Q: What surface of the target does this nanobody cover?

A: A largely hydrophobic patch of bacterial glucose 1-dehydrogenase II, spanning a helix, several strands and the N-terminus. All structures and binding outcomes here are computed predictions, not measurements.

Q: The target sequence is: MSFKNKTIIITGGASGIGKATVEKFCHLGANVVIADLSDHGQQLSDSLNTAGHKTLFFKINVASEDENKALIEKTLQHFGGLDIIFANAGIAQDGSIDQLDFAHWKRLIDINLSAVYLLDKYAIEYWLKENKAGVIVNCGSIHSWVGKSGLTAYSASKKGGVNY

The starting nanobody, numbered sequentially rather than by an antibody scheme, is: QVQLVEYGGGSVQAGGYLRLSCVASGSNLDEFLVGWYRQAPGKERELVASILLDIVTNYADSVKGRFTISRDNAKNTVYLQMNSLKPEDTAVYYCAAYSLVDLGSYYWGQGTQVTVSS

Backbone model:
């Protein structure tokens, strides 16, 4: 199994592409942390664990600095390490862009950008402090909104910092 | 060591189609973020499409709706189906793979020419 003994955090993992990604990494043998605001993530985790997979649900508002820090700490406590982050969470758009006022649009952008930054910050701090390497895969609608491709990867290590 | 070989390039008239293949040896592609890139004469190399697992995909705006990336895990192969081709799609197309388990490992194929004539 390609990801045996790898620990992966998947934000937005309770639904959509995030849920499909959780299920696939479980079948590839990974330890998976399902990080989501929705309690449906707990039912998903329970179902996967009953099937013999290794998962943990962590309820999180990804815009909260303290909750992102706690996500990393709980992951380390439960699985003993962290190797990969699949950053997929964000606030879904409530309607078409032409129907959003500027304040609502700005809030969506600010929250989605903050969520990516906060998770990356605490994951990278862990990897650098422990002289470990890790990978962050960013996938989310916020990258499409700011004109960047929405699926990128980068690594962090003490020698080179974050590389792509 | 991982090796990537591209197949399926060639010449086609505008409106036509091509299917590129990226065949991997030396490791299982499901450990990789795999992308198709292209470089036209006088231009910088650009990402065209990428895939992680068989479910997470991304496309450059210039190719959305026309190109489809996919993978066949049994053949350790990633495909780029290119429909409704335009002269602007003329480029050397490269497959690249970034390892999620052997961090810092990044592999390129040698490229395949795609030429779209008016």
């Amino acid at each position: 199994m390609s990801f045996k003994n790898k620990t992966i955090i998947i934000t937005g993992g309770a639904s959509g592409i995030g849920k499909a990604t959780v299920e696939k990494f479980c079948h590839l043998g990974a330890n998976v942390v399902i990080a989501d605001l929705s309690d449906h993530g707990q039912q998903l985790s329970d179902s996967l664990n009953t099937a013999g997979h290794k998962t943990l649900f962590f309820k999180i508002n990804v815009a909260s600095e303290d909750e992102n820090k706690a996500l990393i700490e709980k992951t380390l406590q439960h699985f003993g390490g962290l190797d990969i982050i699949f950053a997929n969470a964000g606030i879904a758009q409530d309607g078409s862009i032409d129907q959003l006022d500027f304040a609502h649009w700005k809030r969506l952008i600010d929250i989605n950008l903050s969520a990516v930054y906060l998770l990356d910050k605490y994951a990278i701090e862990y990897w650098l402090k422990e002289n470990k390497a890790g990978v962050i895969v960013n996938c989310g609608s916020i990258h499409s909104w700011v004109g960047k491709s929405g699926l990128t990867a980068y690594s962090a290590s003490k020698k080179g910092g974050v590389n792509y | 060591q991982v090796q990537l070989v591209e197949y399926g390039g060639g010449s086609v008239q505008a409106g036509g189609y091509l299917r590129l293949s990226c065949v991997a040896s030396g490791s299982n592609l499901d450990e990789f973020l795999v992308g198709w890139y292209r470089q036209a004469p006088g231009k910088e190399r650009e990402l065209v499409a990428s895939i992680l697992l068989d479910i997470v995909t991304n496309y450059a705006d210039s190719v959305k709706g026309r190109f489809t990336i996919s993978r066949d895990n049994a053949k350790n192969t990633v495909y780029l189906q290119m429909n409704s081709l335009k002269p602007e799609d003329t480029a050397v197309y490269y497959c690249a793979a970034y390892s999620l388990v052997d961090l810092g490992s990044y592999y390129w194929g040698q490229g395949t020419q795609v030429t779209v004539s008016s």

Each trial modifies the best design so far, the template. Binder E31 touches target S2, while N58 lies against target G150 and L151, hydrogen-bonding to the G150 backbone. How does E31T/N58W change binding?

A: It boosts predicted binding and becomes the template. T31 reaches target S2 and F3; W58 covers G150 and L151 without the hydrogen bond. Binder S50 gains a bond to the target's L151 backbone, and binder L100 meets V137. Either substitution could help through better packing.

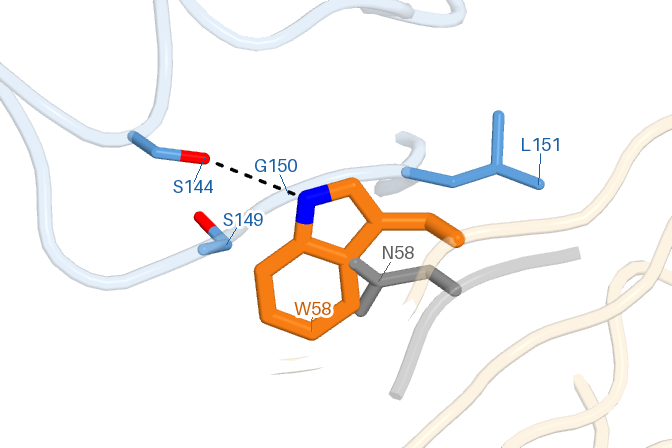
N58W, with the old side chain gray, the new orange, and target residues including G150 and L151 blue. The close-ups each come from a single predicted structure, whose polar contacts are dashed; a bond that most other predictions lack is treated as absent in the text.

Q: Binder T31 touches target S2 and F3, and I55 touches A20 and K24. How does T31I/I55F rate?

A: Neutral, as predicted binding goes, so the template stays. Both keep their partners and F55 adds target T21, perhaps offsetting binder D54's lost salt bridge to K24.

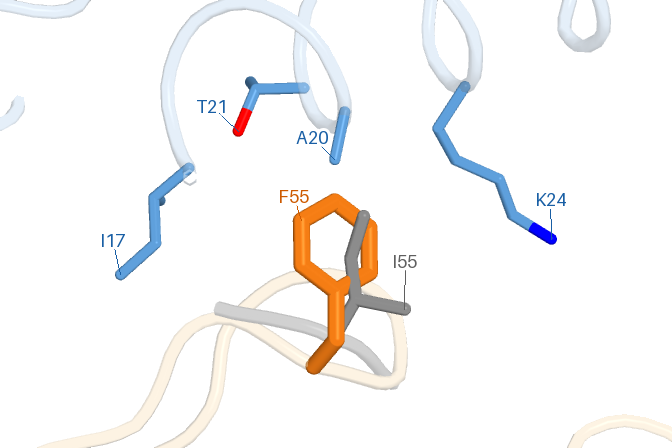
I55F beside target A20, T21 and K24.

Q: Binder S50 bonds to target L151, and V101 touches F3 and K6. Does S50W/V101L retain, exceed or fall short of the template's binding?

A: It is predicted to retain it, in a shifted pose. W50 meets target V137 and C139, while L101 keeps F3 and bonds through its backbone to K6. Contacts gained and lost elsewhere may cancel.

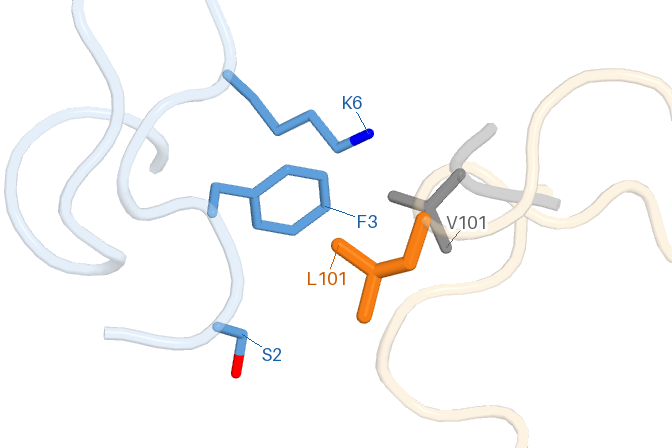
V101L beside target F3 and K6.

Q: Binder V56 sits against target I17, F86 and L151, and L100 against F3 and V137. Would V56A/L100R be a step backward?

A: Yes, predicted binding worsens sharply, and no reliable pose emerges. Alanine may leave a cavity, and arginine brings charge into hydrophobic surroundings.

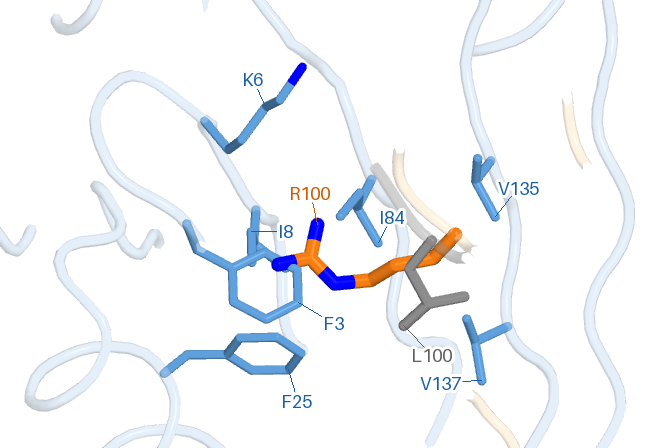
L100R overlaid on the template's pose, near target F3 and V137.

Q: Binder T31 touches target S2 and F3; Y98 touches A153 and hydrogen-bonds to S155. Does T31L/Y98F hold on as well?

A: No, less well in the prediction. L31 keeps only target F3, and F98, lacking the hydroxyl, rests on V135 and V146. Lost contacts at either site could matter.

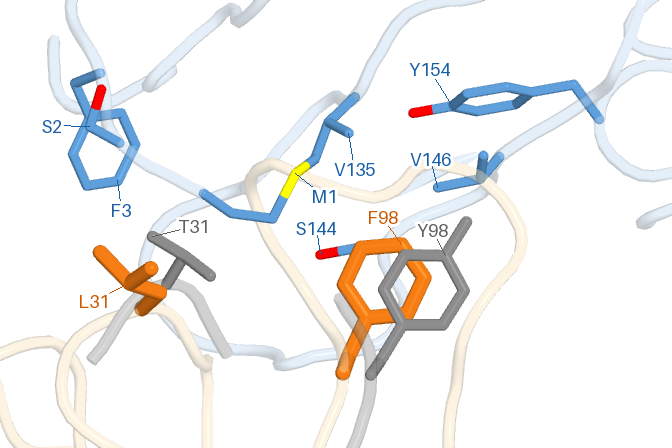
T31L/Y98F with target S2, F3, V135 and V146.

Q: Binder L33 covers target L151, T152 and A153, and I55 meets A20 and K24. What does L33M/I55G do?

A: It greatly erodes predicted binding, leaving the pose uncertain. Glycine removes a side chain from against the helix, and methionine may fit the strand poorly.

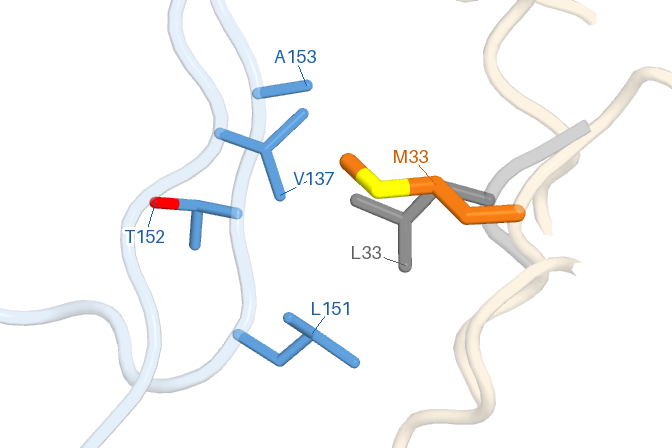
L33M overlaid on the template's pose, near target L151, T152 and A153.

Q: Binder L33 covers that same strand, and L53 touches target K24 and F25. Does L33I/L53P help, hurt or neither?

A: It hurts predicted binding badly, with no dependable placement. Proline may distort CDR2, or isoleucine's branching may spoil the strand packing.

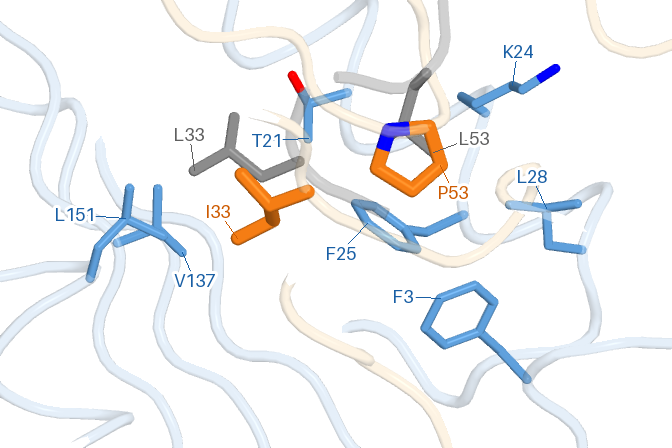
L33I/L53P with target K24, F25 and L151.

Q: Binder T31 touches target S2 and F3, and D54 forms a salt bridge with K24. How does T31N/D54T compare with the template?

A: Its computed binding falls short. N31 loses target S2, and uncharged T54 only grazes K24. The bridge also vanishes in the neutral T31I/I55F, so its loss may not be the whole explanation.

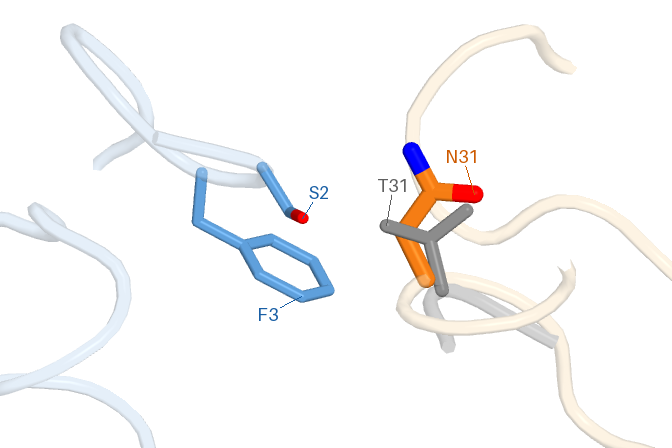
T31N beside target S2 and F3.

Q: Binder S50 bonds to target L151, and I55 rests on A20 and K24. Is S50G/I55D a step backward?

A: Yes, modelled binding worsens. The pose moves, and G50 makes no lasting contact. D55 forms a salt bridge with target K24, apparently too little compensation.

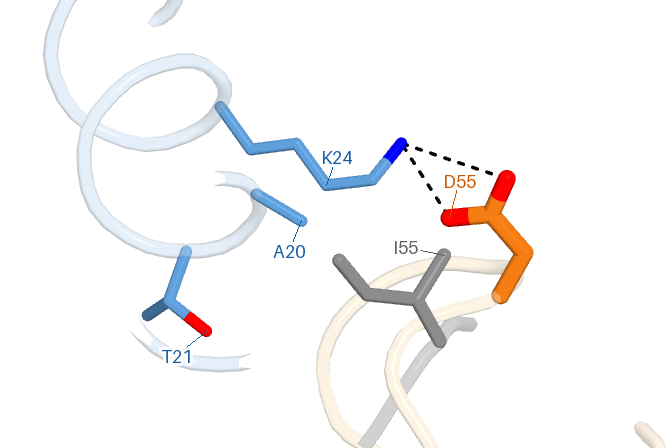
I55D beside target A20, T21 and K24.

Q: Binder L103 touches target A133, V135 and S155, and S50 has its L151 bond. Does S50H/L103Y hold on as well as before?

A: Yes, just as well by prediction. H50 preserves the bond, while Y103 covers target A133 through V135 and hydrogen-bonds to D83. Binder L33 and L100 lose target T152 and V137, possibly cancelling the gain.

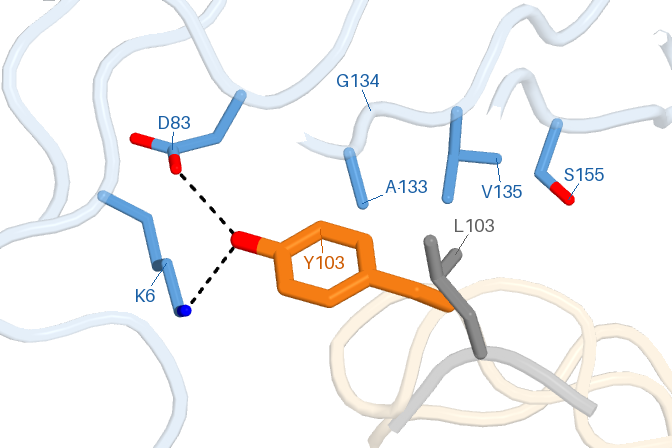
L103Y beside target D83, A133 and V135.

Q: Binder D30 hydrogen-bonds to target S2, and L103 touches A133, V135 and S155. How does D30L/L103D change binding?

A: It severely erodes predicted binding. L30 trades the bond for contact with target L28, and D103 keeps only A133. A carboxylate probably suits this nonpolar patch poorly, though the lost bond may contribute.

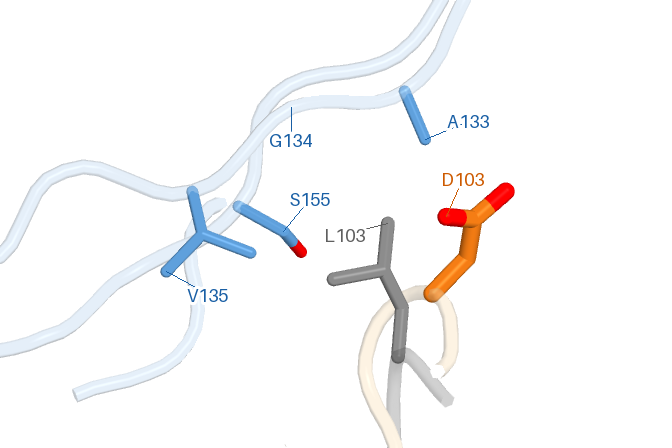
L103D beside target A133 and V135.

Q: Binder L103 lies on that patch, while Y106 has no consistent partner. How does L103Y/Y106Q rate?

A: It helps predicted binding and becomes the template. Y103 covers target A133 through V135 and hydrogen-bonds to K6 and D83; Q106 makes no stable contact. Those bonds may help, but S50H/L103Y is neutral, so tyrosine cannot take sole credit.

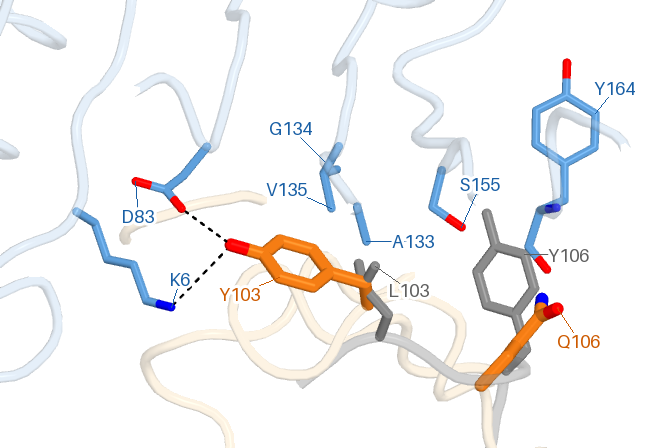
L103Y/Y106Q with target K6, D83, V135 and Y164.

Q: Binder Y103 now has those contacts, and S50 still bonds to target L151. Does S50D/Y103G match the template?

A: It is predicted to fall short. D50 keeps the bond, but G103 offers only a backbone bond to target S155. Losing the ring's packing and the hydroxyl's bonds is a plausible cause.

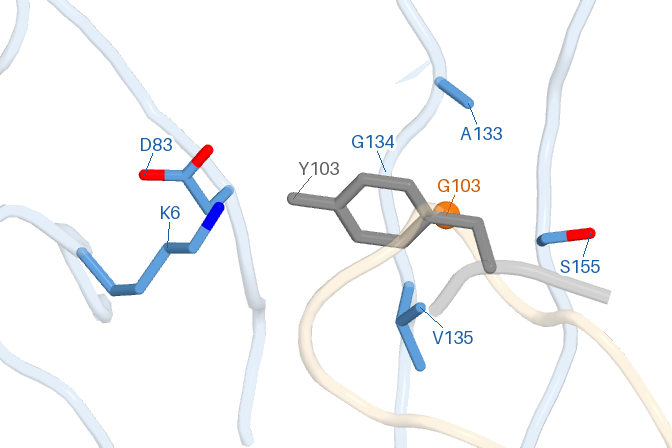
Y103G beside target K6, D83 and S155.

Q: Binder Y98 touches target V135, A153 and Y154 and bonds to S155; Y103 spans K6, D83 and A133 through V135. Would Y98F/Y103R be a step backward?

A: No, the prediction is more like standing still. F98 loses its hydrogen bonds but adds packing against target S155 and Y164, while R103 keeps only A133. Broader ring contact may compensate.

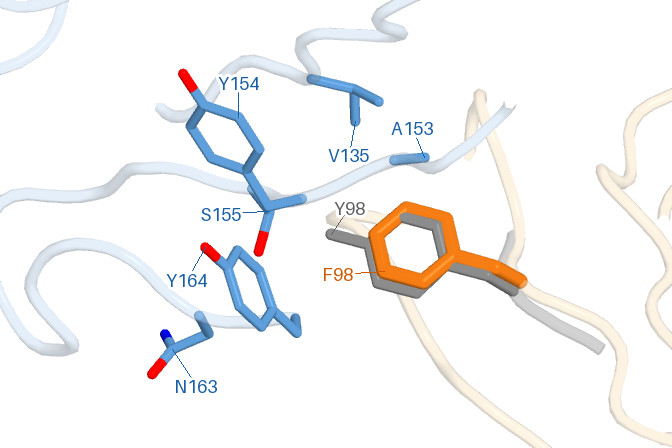
Y98F beside target V135, S155 and Y164.

Q: Binder L53 touches target K24 and F25, and V101 touches F3 and K6. Does L53W/V101D hold on as well?

A: No, it is expected to hold less well. W53 adds target L28, and D101 keeps F3 and bonds through its backbone to K6. However, binder D30 and T31 lose target S2, and D54 loses its salt bridge, suggesting that bulk or charge disturbs the neighbors.

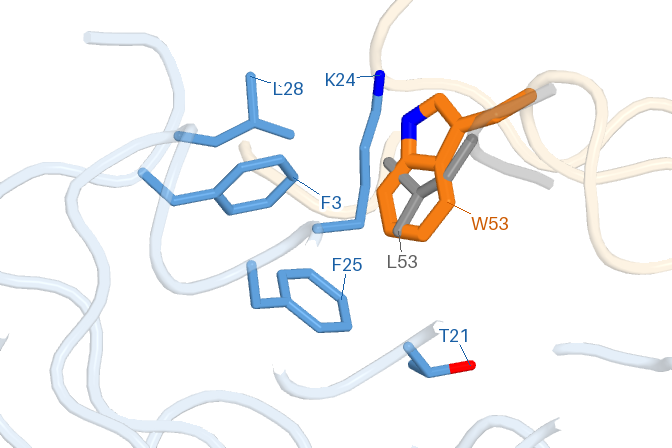
L53W beside target K24, F25 and L28.

Q: Binder D30 bonds to target S2; Y103 bonds to K6 and D83 and covers A133 through V135. What does D30E/Y103P do?

A: It boosts predicted binding and becomes the template. The longer E30 keeps its bond and reaches target L28. P103 retains the packing without the bonds, and binder G104 gains a backbone bond to target S155. Proline may shape CDR3 favorably, though either substitution could be responsible.

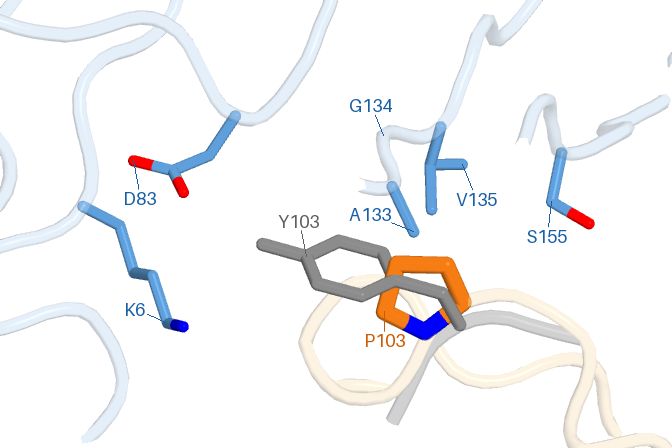
Y103P beside target A133, G134, V135 and S155.

Q: Binder V101 touches target F3 and K6, and Q106 just brushes Y164. How does V101T/Q106M rate?

A: Neutral in the prediction. T101, shaped like valine, keeps both partners. Binder M106 and Y98 settle against target Y164, and the contacts do not explain why this brings no gain.

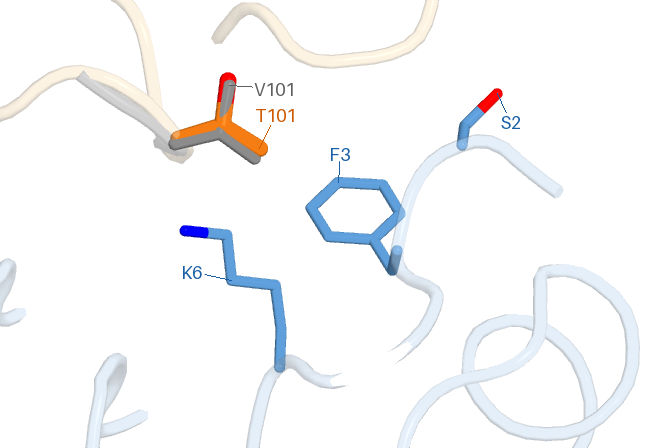
V101T beside target F3 and K6.

Q: Which design is best overall?

A: The one carrying D30E/E31T/N58W/L103P/Y106Q, predicted to bind far better than the start, with a confidently modelled interface: QVQLVEYGGGSVQAGGYLRLSCVASGSNLETFLVGWYRQAPGKERELVASILLDIVTWYADSVKGRFTISRDNAKNTVYLQMNSLKPEDTAVYYCAAYSLVDPGSQYWGQGTQVTVSS

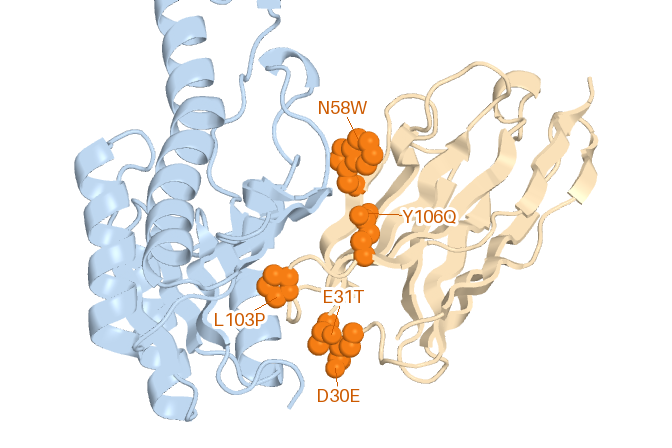
The final complex, with the target pale blue, the binder pale orange and side chains differing from the start as orange spheres.

Q: What does this target want from a binder?

A: The predictions favor broad hydrophobic coverage. Binder L33 and W58 lie around target L151; binder L52 and V56 on target F86; binder L53 and I55 along the helix; binder Y98 on target V135, A153 and Y154; and binder L100 and V101 on target F3. At binder 103, proline or tyrosine covers target A133 through V135.

Polar contacts complete the favored design: binder E30 and T31 at target S2, binder S50 at the L151 backbone, binder D54 at K24, and binder Y98 and G104 at S155. Not all are indispensable, since neutral variants lose some.

Because substitutions come in pairs, individual blame is uncertain. Still, the predictions favor keeping leucine at binder 33 and 53, and avoiding tiny side chains at 55, 56 or 103, arginine at 100, and aspartate at 55, 101 or 103.